Q: Which surface of the target does this nanobody cover? The target is a stress-response A/B barrel domain-containing protein from Tetrasphaera japonica.

Target: MPDPGGHEPKPTRSLTHSTADGRKDTIMAIQQVTLSWLKEPDNEDHIRRLTEAAEKLKEIPGVCEVSIHPCARLGRPSQDETFHSALVVRFESAEAARAYGPHPLHVRAAELSQELTTQVRSYSYEL

Starting nanobody: QVQLVESGGGLVQAGGSLRLSCAASGSNINGDYTGWYRQAPGKERELVAAIFSDGEKHYADSVKGRFTISRDNAKNTVYLQMNSLKPEDTAVYYCNFFSEDSTGGSQRFRIYWGKGTPVTVSS

In silico complex, binder last:
């Protein structure tokens, strides 16, 4: 996250720049979570193919971290435990997050998701 | 259900210009983005330019300053103006429409590709 006055308050990487008037330009890191509902949740080949596509997203410029994990079924009534997997992508900036969408590796991952899932929900937030 | 038809490709000498068109039918092209991609023989498909739903544009470094993407919503068409063409721009150019649709249907992504329009830039 960005640094007012030069101090760093968070564990994620962020980039800061100074402007000519002394104000700090902050490049905000972005995290995106995509929850997926699988057509065949027990199909290990589908899970493997989705995992492999997710790992390739690390090659996209401006992608800092990628992970994909199953839903944790903790039995908490306040949590939506109906999804099957969560893909987490951290971007170095909002600009990087935006450029990610049309990148061919992301388009390939989205095509695979179209084939293998019934629903996705995506959330992006600032770090 | 969406069909994308590219046109405007052809043979052109280095330094010349071409304008590609991607006409969409079956739905409006107001998804998350519409983009132009290209693929030369033996190479992977690469992004050339994208235009987002809010009108923001993104270009590959290799084409910045020479290519311009634009959209005409009334004609449901996306254009790629290619100026100062170089032999390395030789490829088949493809249009892609990408949208996420989380309402009213079973489809989560709407991803469509055109069949491509070849561009050859001679030296």
């Amino acid at each position: 996250m960005p640094d007012p006055g030069g101090h760093e308050p968070k564990p994620t990487r962020s980039l800061t720049h100074s402007t000519a008037d002394g104000r700090k330009d902050t490049i905000m890191a972005i995290q995106q979570v995509t929850l997926s509902w699988l057509k065949e949740p027990d199909n290990e080949d589908h899970i493997r193919r989705l995992t492999e596509a997710a790992e390739k997203l690390k090659e996209i410029p401006g992608v800092c971290e990628v992970s994909i994990h199953p839903c944790a079924r903790l039995g908490r009534p306040s949590q939506d435990e109906t999804f099957h997997s969560a893909l987490v992508v951290r971007f170095e900036s909002a600009e990087a997050a935006r450029a990610y969408g049309p990148h061919p590796l992301h388009v390939r991952a989205a095509e695979l998701s179209q084939e293998l899932t019934t629903q996705v929900r995506s959330y992006s937030y600032e770090l | 259900q969406v069909q994308l038809v590219e046109s405007g490709g052809g043979l052109v000498q280095a330094g010349g210009s071409l304008r590609l068109s991607c006409a969409a039918s079956g739905s409006n092209i107001n998804g998350d983005y519409t983009g132009w991609y290209r693929q030369a023989p033996g190479k992977e498909r690469e992004l050339v330019a994208a235009i987002f739903s809010d009108g923001e544009k993104h270009y590959a470094d290799s084409v910045k300053g020479r290519f311009t993407i634009s959209r005409d919503n009334a004609k449901n068409t996306v254009y790629l103006q290619m100026n100062s063409l170089k032999p390395e721009d030789t490829a088949v150019y493809y249009c892609n429409f990408f949208s996420e649709d989380s309402t009213g249907g079973s489809q989560r992504f709407r991803i469509y590709w055109g069949k491509g329009t070849p561009v050859t830039v001679s030296s």

A: It covers a mostly helical stretch from target Arg98 to Gln114, including Pro102 in a loop, and the strand from target Thr118 to Arg121. All structures and binding outcomes here are computed, not measured. Numbering runs sequentially along each chain, with no antibody scheme. Each trial mutates the best binder so far, called the reference.

Q: Trial 1 changes phenylalanine 52 to proline, arginine 108 to glycine and isoleucine 111 to alanine. The originals touch target Arg98 and Pro102, Gln119 and Val120, and Ala110 and Glu111, respectively. Does this sacrifice binding strength?

A: Yes, predicted strength falls sharply. The smaller side chains give up most of that packing, the binder shifts, and its Asp54 loses a salt bridge to target Arg98. The starting design remains the reference.

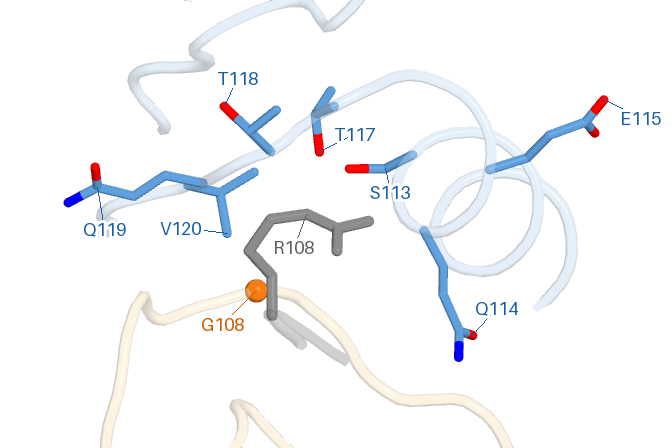
Arginine 108 to glycine near target Gln119 and Val120, with the old side chain gray, the new orange and the target blue. These views use one predicted model apiece and draw its polar contacts as dashes; a bond that most other predictions lack is treated as absent in the text.

Q: Trial 2 changes histidine 58 to leucine, serine 106 to arginine and isoleucine 111 to valine. His58 grazes target Ala99, Ser106 has no lasting contact, and Ile111 meets target Ala110 and Glu111. How would the interaction change?

A: It is predicted to strengthen, and this becomes the reference. Leu58 rests on target Ala99 and Arg106 on target Gln119, while Val111 keeps the old packing and adds a backbone hydrogen bond to target Gln114. Any of these could contribute.

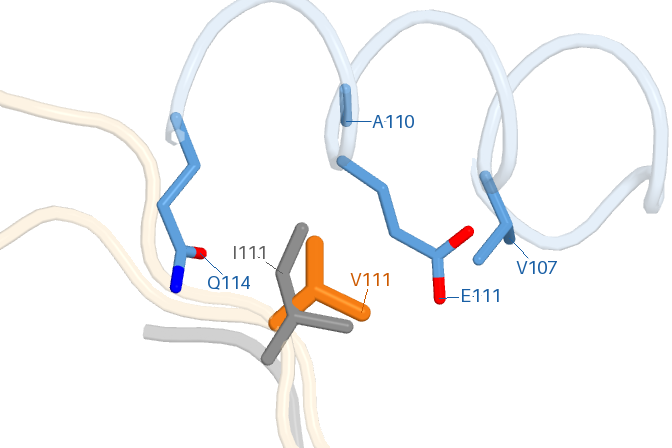
Isoleucine 111 to valine near target Ala110, Glu111 and Gln114.

Q: Trial 3 changes tyrosine 33 to valine, alanine 50 to valine, arginine 110 to histidine and valine 111 to glycine. Tyr33 hydrogen-bonds to target Gly101 and, like Ala50, touches target Pro102. Arg110 brushes target Gln114, and Val111 lies against the helix. Should binding be kept, gained or lost?

A: Much is likely lost. Val33 and Gly111 no longer hold the target, probably because they cannot reach it.

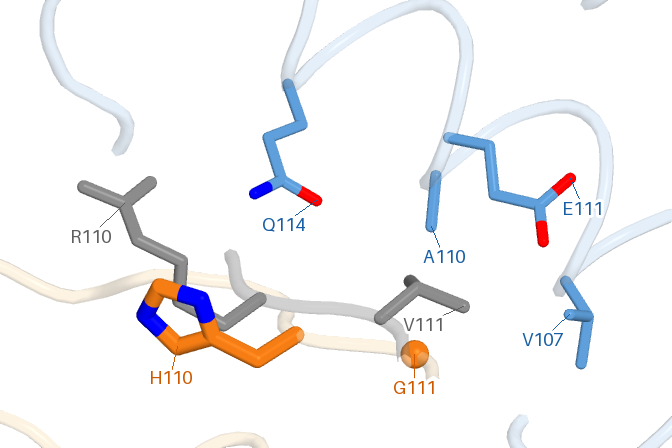
Valine 111 to glycine and arginine 110 to histidine near target Ala110 and Gln114.

Q: Trial 4 changes tyrosine 33 to asparagine, leucine 58 to serine, asparagine 96 to aspartate and arginine 110 to leucine. The first two cover target Gly101, Pro102 and Ala99; the others skim target Val107 and Gln114. Does affinity improve?

A: No, predicted affinity drops steeply. The binder cannot be placed reliably, so there are no contacts to explain why.

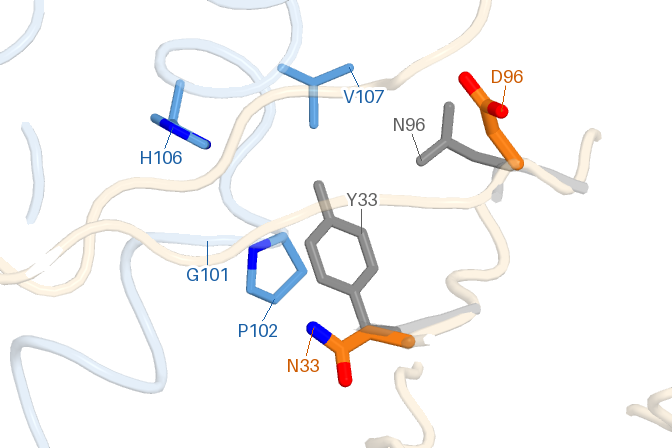
Tyrosine 33 to asparagine and asparagine 96 to aspartate, overlaid on the reference pose near target Pro102 and Val107.

Q: Trial 5 changes tyrosine 33 to tryptophan, alanine 50 to arginine, phenylalanine 52 to glutamate and glutamine 107 to valine. The first three surround target Pro102, and Gln107 pairs backbones with target Val120. What happens to affinity?

A: Modelled affinity is greatly reduced. Glu52 forms a salt bridge with target Arg98, but binder Asp54 loses its own, and Trp33 and Leu58 disengage. Bulk and charge around the proline may be a poor fit.

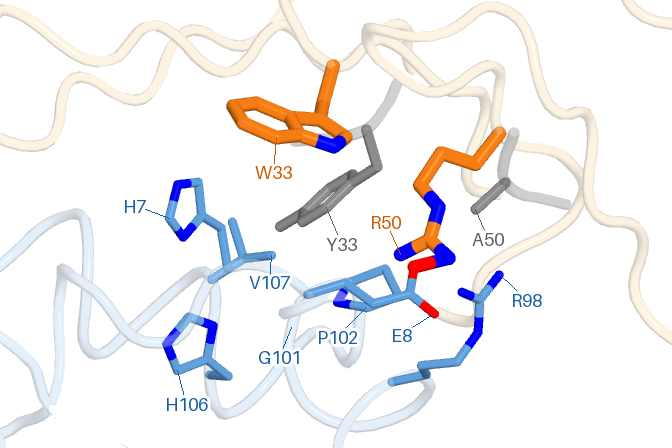
Tyrosine 33 to tryptophan and alanine 50 to arginine near target Gly101 and Pro102.

Q: Trial 6 changes phenylalanine 52 to leucine, phenylalanine 98 to lysine and valine 111 to proline. Phe52 covers target Arg98 and Pro102, Phe98 target His106 and Ala110, and Val111 the same helix. Is binding better or worse than the reference?

A: Far worse, by prediction, with no dependable pose. Burying lysine's charge and constraining the backbone with proline are possible causes.

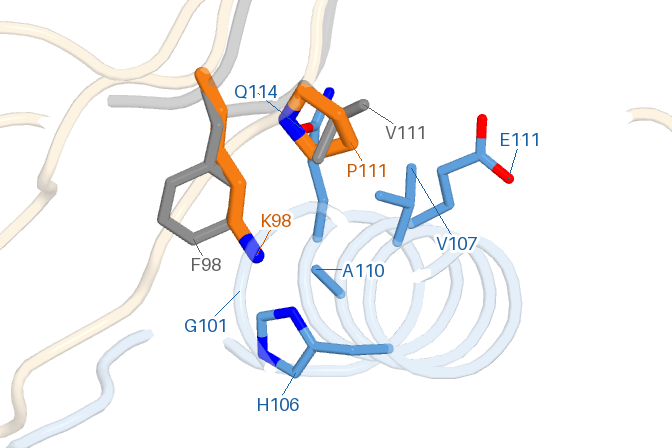
Phenylalanine 98 to lysine and valine 111 to proline, overlaid on the reference pose near target His106 and Ala110.

Q: Trial 7 changes phenylalanine 52 to tyrosine, arginine 110 to glutamine and valine 111 to histidine. The originals sit at target Arg98, Gln114 and Ala110, respectively. Is strength sacrificed?

A: Yes, a large loss is predicted. Tyr52 hydrogen-bonds to the target Arg98 backbone, Gln110 meets target Gln114, and His111 reaches target Val107. However, binder Phe98 leaves the helix, perhaps crowded out by the histidine.

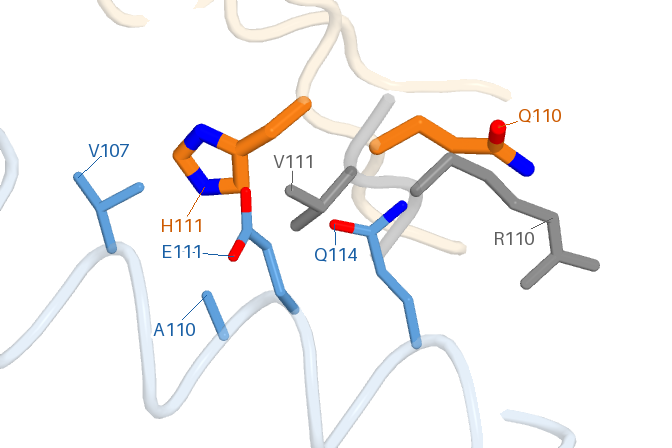
Valine 111 to histidine and arginine 110 to glutamine near target Val107 and Gln114.

Q: Trial 8 changes phenylalanine 52 to methionine, aspartate 54 to lysine and valine 111 to glutamate. Phe52 and Asp54 hold target Arg98, and Val111 touches target Glu111. Is the variant expected to keep, gain or lose binding?

A: It is expected to lose heavily. No trustworthy pose emerges, but repulsion is plausible: Lys54 would face a target arginine and the new glutamate a target glutamate.

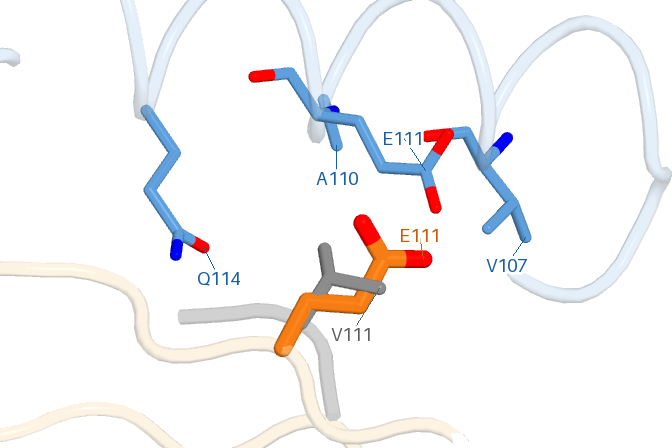
Valine 111 to glutamate, overlaid on the reference pose near target Ala110 and Glu111.

Q: Trial 9 changes tyrosine 33 to glutamine, phenylalanine 52 to arginine and arginine 108 to tyrosine. The two rings share target Pro102, and Arg108 leans on target Thr118. Does this improve affinity?

A: No, predicted affinity is about steady, and the reference stays. Gln33 preserves the hydrogen bond to target Gly101 and the proline contact. Arg52 lies along target Arg98 and bonds to its backbone, possibly offsetting their like charges. Tyr108 makes only glancing contact.

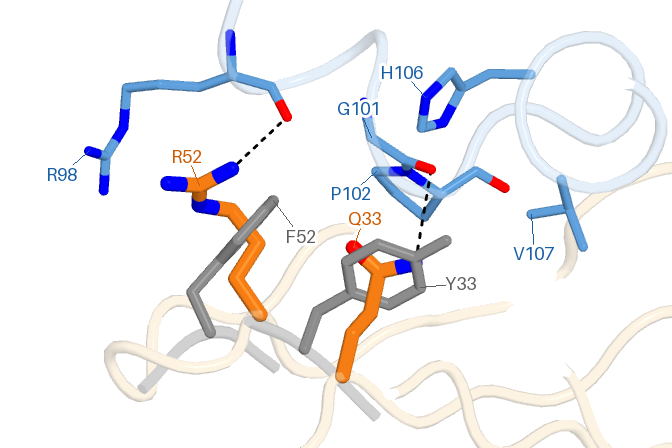
Tyrosine 33 to glutamine and phenylalanine 52 to arginine near target Arg98, Gly101 and Pro102.

Q: Trial 10 changes tyrosine 33 to lysine, phenylalanine 98 to tyrosine and valine 111 to tyrosine. Tyr33 covers target Gly101 and Pro102; the others share target Ala110. What does this do to affinity?

A: It cuts predicted affinity severely. Tyr111 reaches target Val107, but Lys33 hardly meets the target and Tyr98 loses its hold. The lost packing seems to outweigh new hydrogen bonds along the target strand.

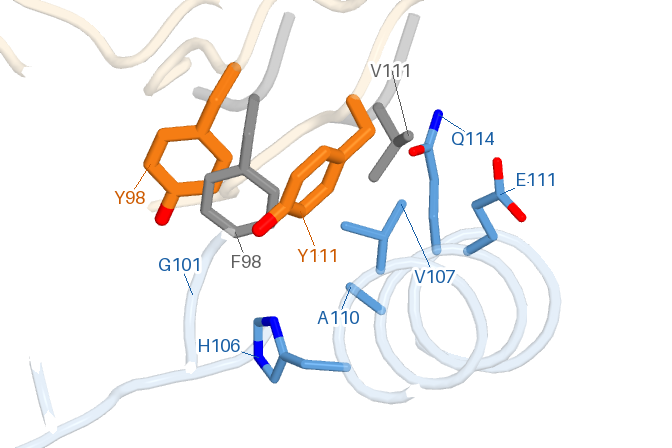
Valine 111 to tyrosine and phenylalanine 98 to tyrosine near target His106, Val107 and Ala110.

Q: Trial 11 changes alanine 50 to tyrosine, aspartate 54 to tryptophan and phenylalanine 109 to asparagine. Ala50 touches target Pro102, Asp54 pairs with target Arg98, and Phe109 sits among target Thr34, Ser113 and Val120. How does binding compare with the reference?

A: It is computed to be far worse. The salt bridge disappears, and Asn109 trades packing for a hydrogen bond to target Ser113. Tyr50 touches target Pro102 but may displace binder Tyr33, which lets go of it.

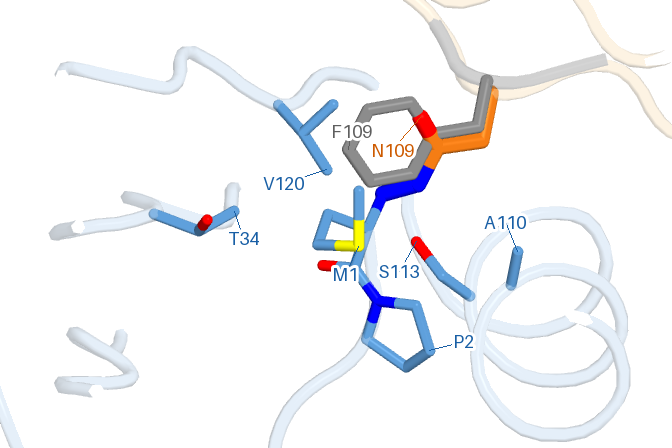
Phenylalanine 109 to asparagine near target Thr34, Ser113 and Val120.

Q: Trial 12 changes leucine 58 to proline, arginine 106 to lysine, glutamine 107 to arginine and valine 111 to leucine. The originals contact target Ala99, Gln119, Val120 and Ala110, respectively. Does binding end up better or worse?

A: Worse, in the prediction. Lys106 keeps its contact, but Pro58 has none, and both Leu111 and binder Phe98 miss target Ala110. Arg107 also brings like charge against target Arg121, which may add to the cost.

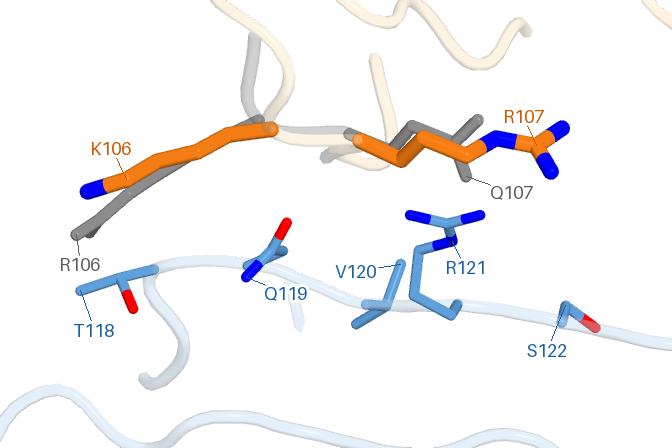
Glutamine 107 to arginine and arginine 106 to lysine near target Gln119 and Arg121.

Q: Trial 13 changes tyrosine 33 to phenylalanine, glutamine 107 to histidine and arginine 108 to glutamine. Tyr33 and Gln107 hydrogen-bond to target Gly101 and Val120, and Arg108 touches target Thr118. Does this cost binding strength?

A: No, predicted strength improves, making this the reference. Phe33 forfeits the hydroxyl's bond but extends its packing to target Val107. His107 keeps the backbone pairing and rests on target Arg121, while Gln108 hydrogen-bonds to target Thr117. Mostly neutral side chains may suit this strand, though the contributions cannot be separated.

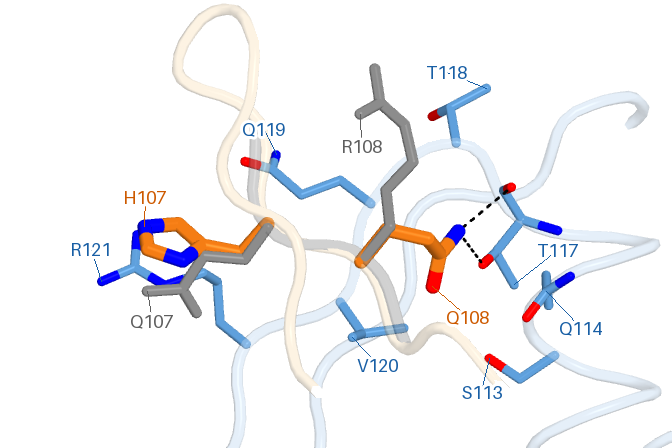
Arginine 108 to glutamine and glutamine 107 to histidine near target Thr117, Val120 and Arg121.

Q: Trial 14 changes asparagine 96 to tyrosine, histidine 107 to glutamine and valine 111 to histidine. Asn96 grazes target Val107; the others lie against target Arg121 and Ala110. How would the interaction respond?

A: It is expected to weaken. Tyr96 settles on target Val107, but binder Phe33 loses that contact, and binder Tyr37 stops packing against target Pro102 and Pro104, suggesting crowding. Gln107 and His111 also give up target Arg121 and Ala110.

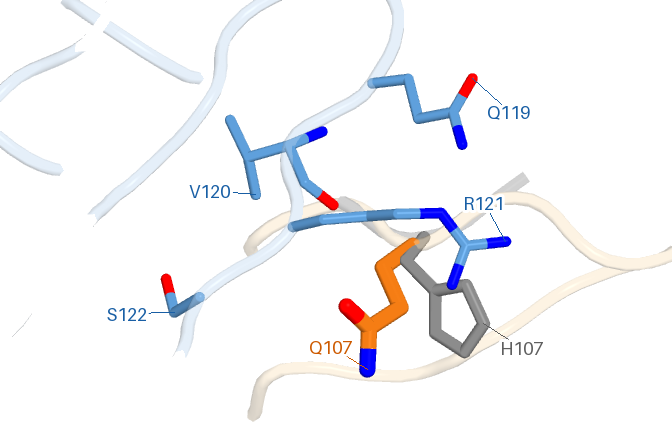
Histidine 107 to glutamine near target Val120 and Arg121.

Q: Trial 15 changes phenylalanine 33 to leucine, glycine 105 to leucine and valine 111 to tyrosine. Phe33 spans target Gly101, Pro102 and Val107, Gly105 skims target Gln119, and Val111 sits on the helix. Is binding kept, gained or lost?

A: A large loss is likely. Leu33 falls short of target Val107, which Tyr111 now touches, and Leu105 finds no partner. Binder Phe98 leaves the helix, possibly displaced by the tyrosine, and binder His107 loses its backbone pairing.

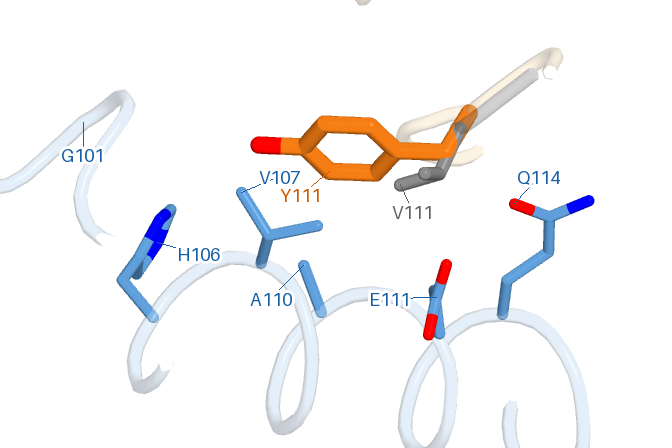
Valine 111 to tyrosine near target Val107, Ala110 and Glu111.

Q: Trial 16 changes phenylalanine 98 to serine, glutamine 108 to lysine and valine 111 to glutamate. Phe98 and Val111 share target Ala110, and Gln108 bonds to target Thr117. Does affinity rise?

A: No, computed affinity plunges. Ser98 and Lys108 lose contact, and the binder adopts another pose, with the new glutamate at target Pro61 and His103. Removing the nonpolar pair probably frees it from the helix.

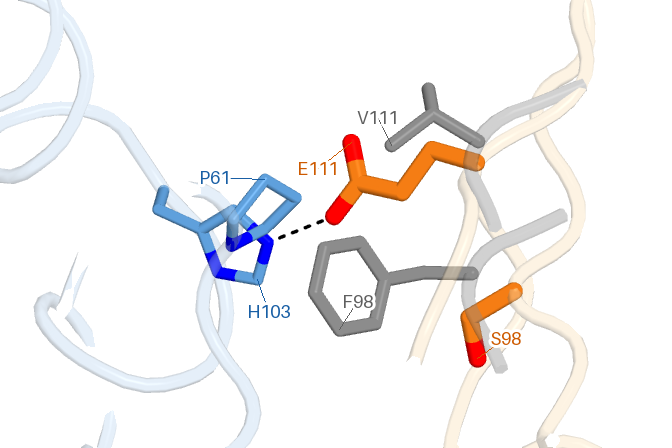
Valine 111 to glutamate and phenylalanine 98 to serine near target Pro61 and His103, with the reference overlaid on the new pose.

Q: Trial 17 changes phenylalanine 33 to tyrosine, phenylalanine 52 to glutamine and arginine 110 to asparagine. Both rings touch target Pro102, and Arg110 brushes target Gln114. What is the effect on affinity?

A: A large reduction is predicted. Tyr33 misses target Val107, and Gln52 bonds to the target Arg98 backbone without packing, while Asn110 stays peripheral. Binder Tyr37 and Glu56 also lose packing, so a looser fit around target Arg98 and Pro102 may be responsible.

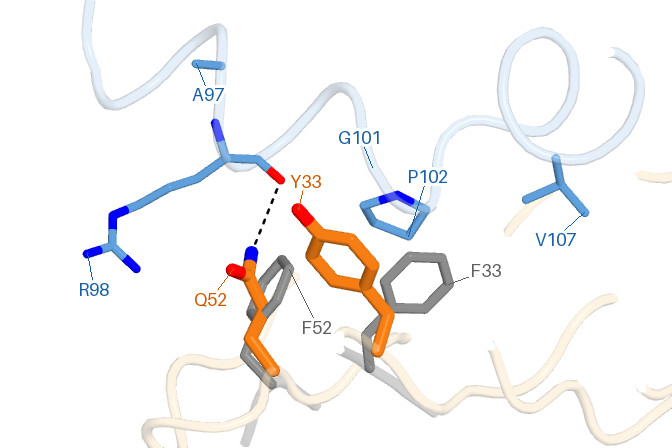
Phenylalanine 33 to tyrosine and phenylalanine 52 to glutamine near target Arg98, Pro102 and Val107.

Q: Trial 18 changes isoleucine 29 to leucine, glycine 31 to isoleucine, glutamate 100 to isoleucine and phenylalanine 109 to isoleucine. Only Phe109 has lasting contacts, with target Thr34, Ala110 and Val120. Is binding better or worse?

A: Better, by prediction, and this becomes the reference. Ile109 keeps target Ala110 and Val120, while the other new residues stay off the target. Binder Gly105 gains a backbone hydrogen bond to target Arg121, and Gln108 rests on target Thr118. The loop may fit the strand more closely, but the contacts do not show which mutation helps.

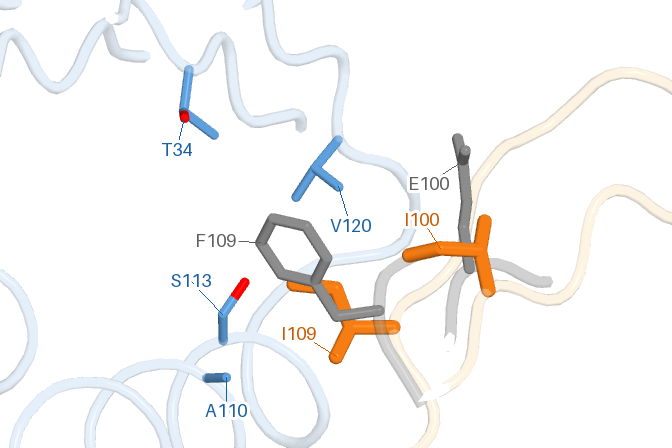
Phenylalanine 109 to isoleucine and glutamate 100 to isoleucine, with target Thr34, Ala110 and Val120.

Q: Which design is best overall?

A: The one combining the mutations of trials 2, 13 and 18, which is predicted to bind far better than the start.

Its sequence: QVQLVESGGGLVQAGGSLRLSCAASGSNLNIDFTGWYRQAPGKERELVAAIFSDGEKLYADSVKGRFTISRDNAKNTVYLQMNSLKPEDTAVYYCNFFSIDSTGGRHQIRVYWGKGTPVTVSS

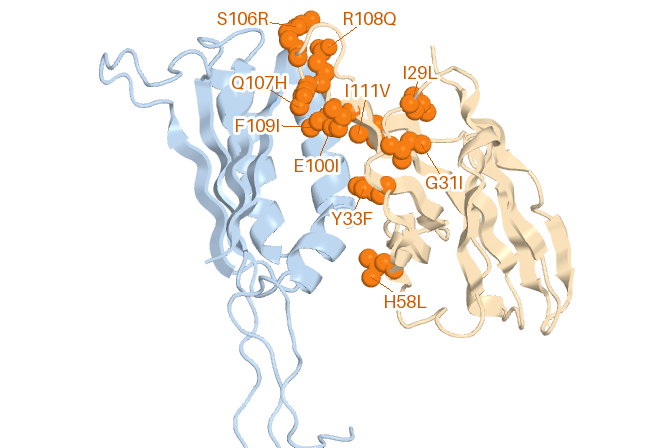
The final complex, with the target pale blue, the binder pale orange and side chains that differ from the start as orange spheres.

Q: What does this target want from a binder?

A: The mutations all come in groups, so single-position preferences are inferences. Around target Pro102, the predictions favor a largely nonpolar enclosure of binder Phe33, Tyr37, Leu47, a small Ala50 and Phe52, although Gln33 with Arg52 is tolerated in one combination. Nearby, they favor acidic Asp54 and Glu56 against target Arg98, and Leu58 on target Ala99.

On the helix, they favor binder Phe98, a hydrophobic residue at 109 and a compact Val111 around target Ala110, with binder Trp113 meeting target Val107 and Glu111. Along the strand, they favor backbone hydrogen bonds from binder Gly105 and His107, supported by Arg106 and a neutral, polar Gln108.

They argue against stripping away that packing, placing bulky residues at binder position 50, or giving up the Asp54 salt bridge. They also disfavor tiny, bulky or acidic residues at binder position 111, and new contacts that come at the expense of binder Phe98.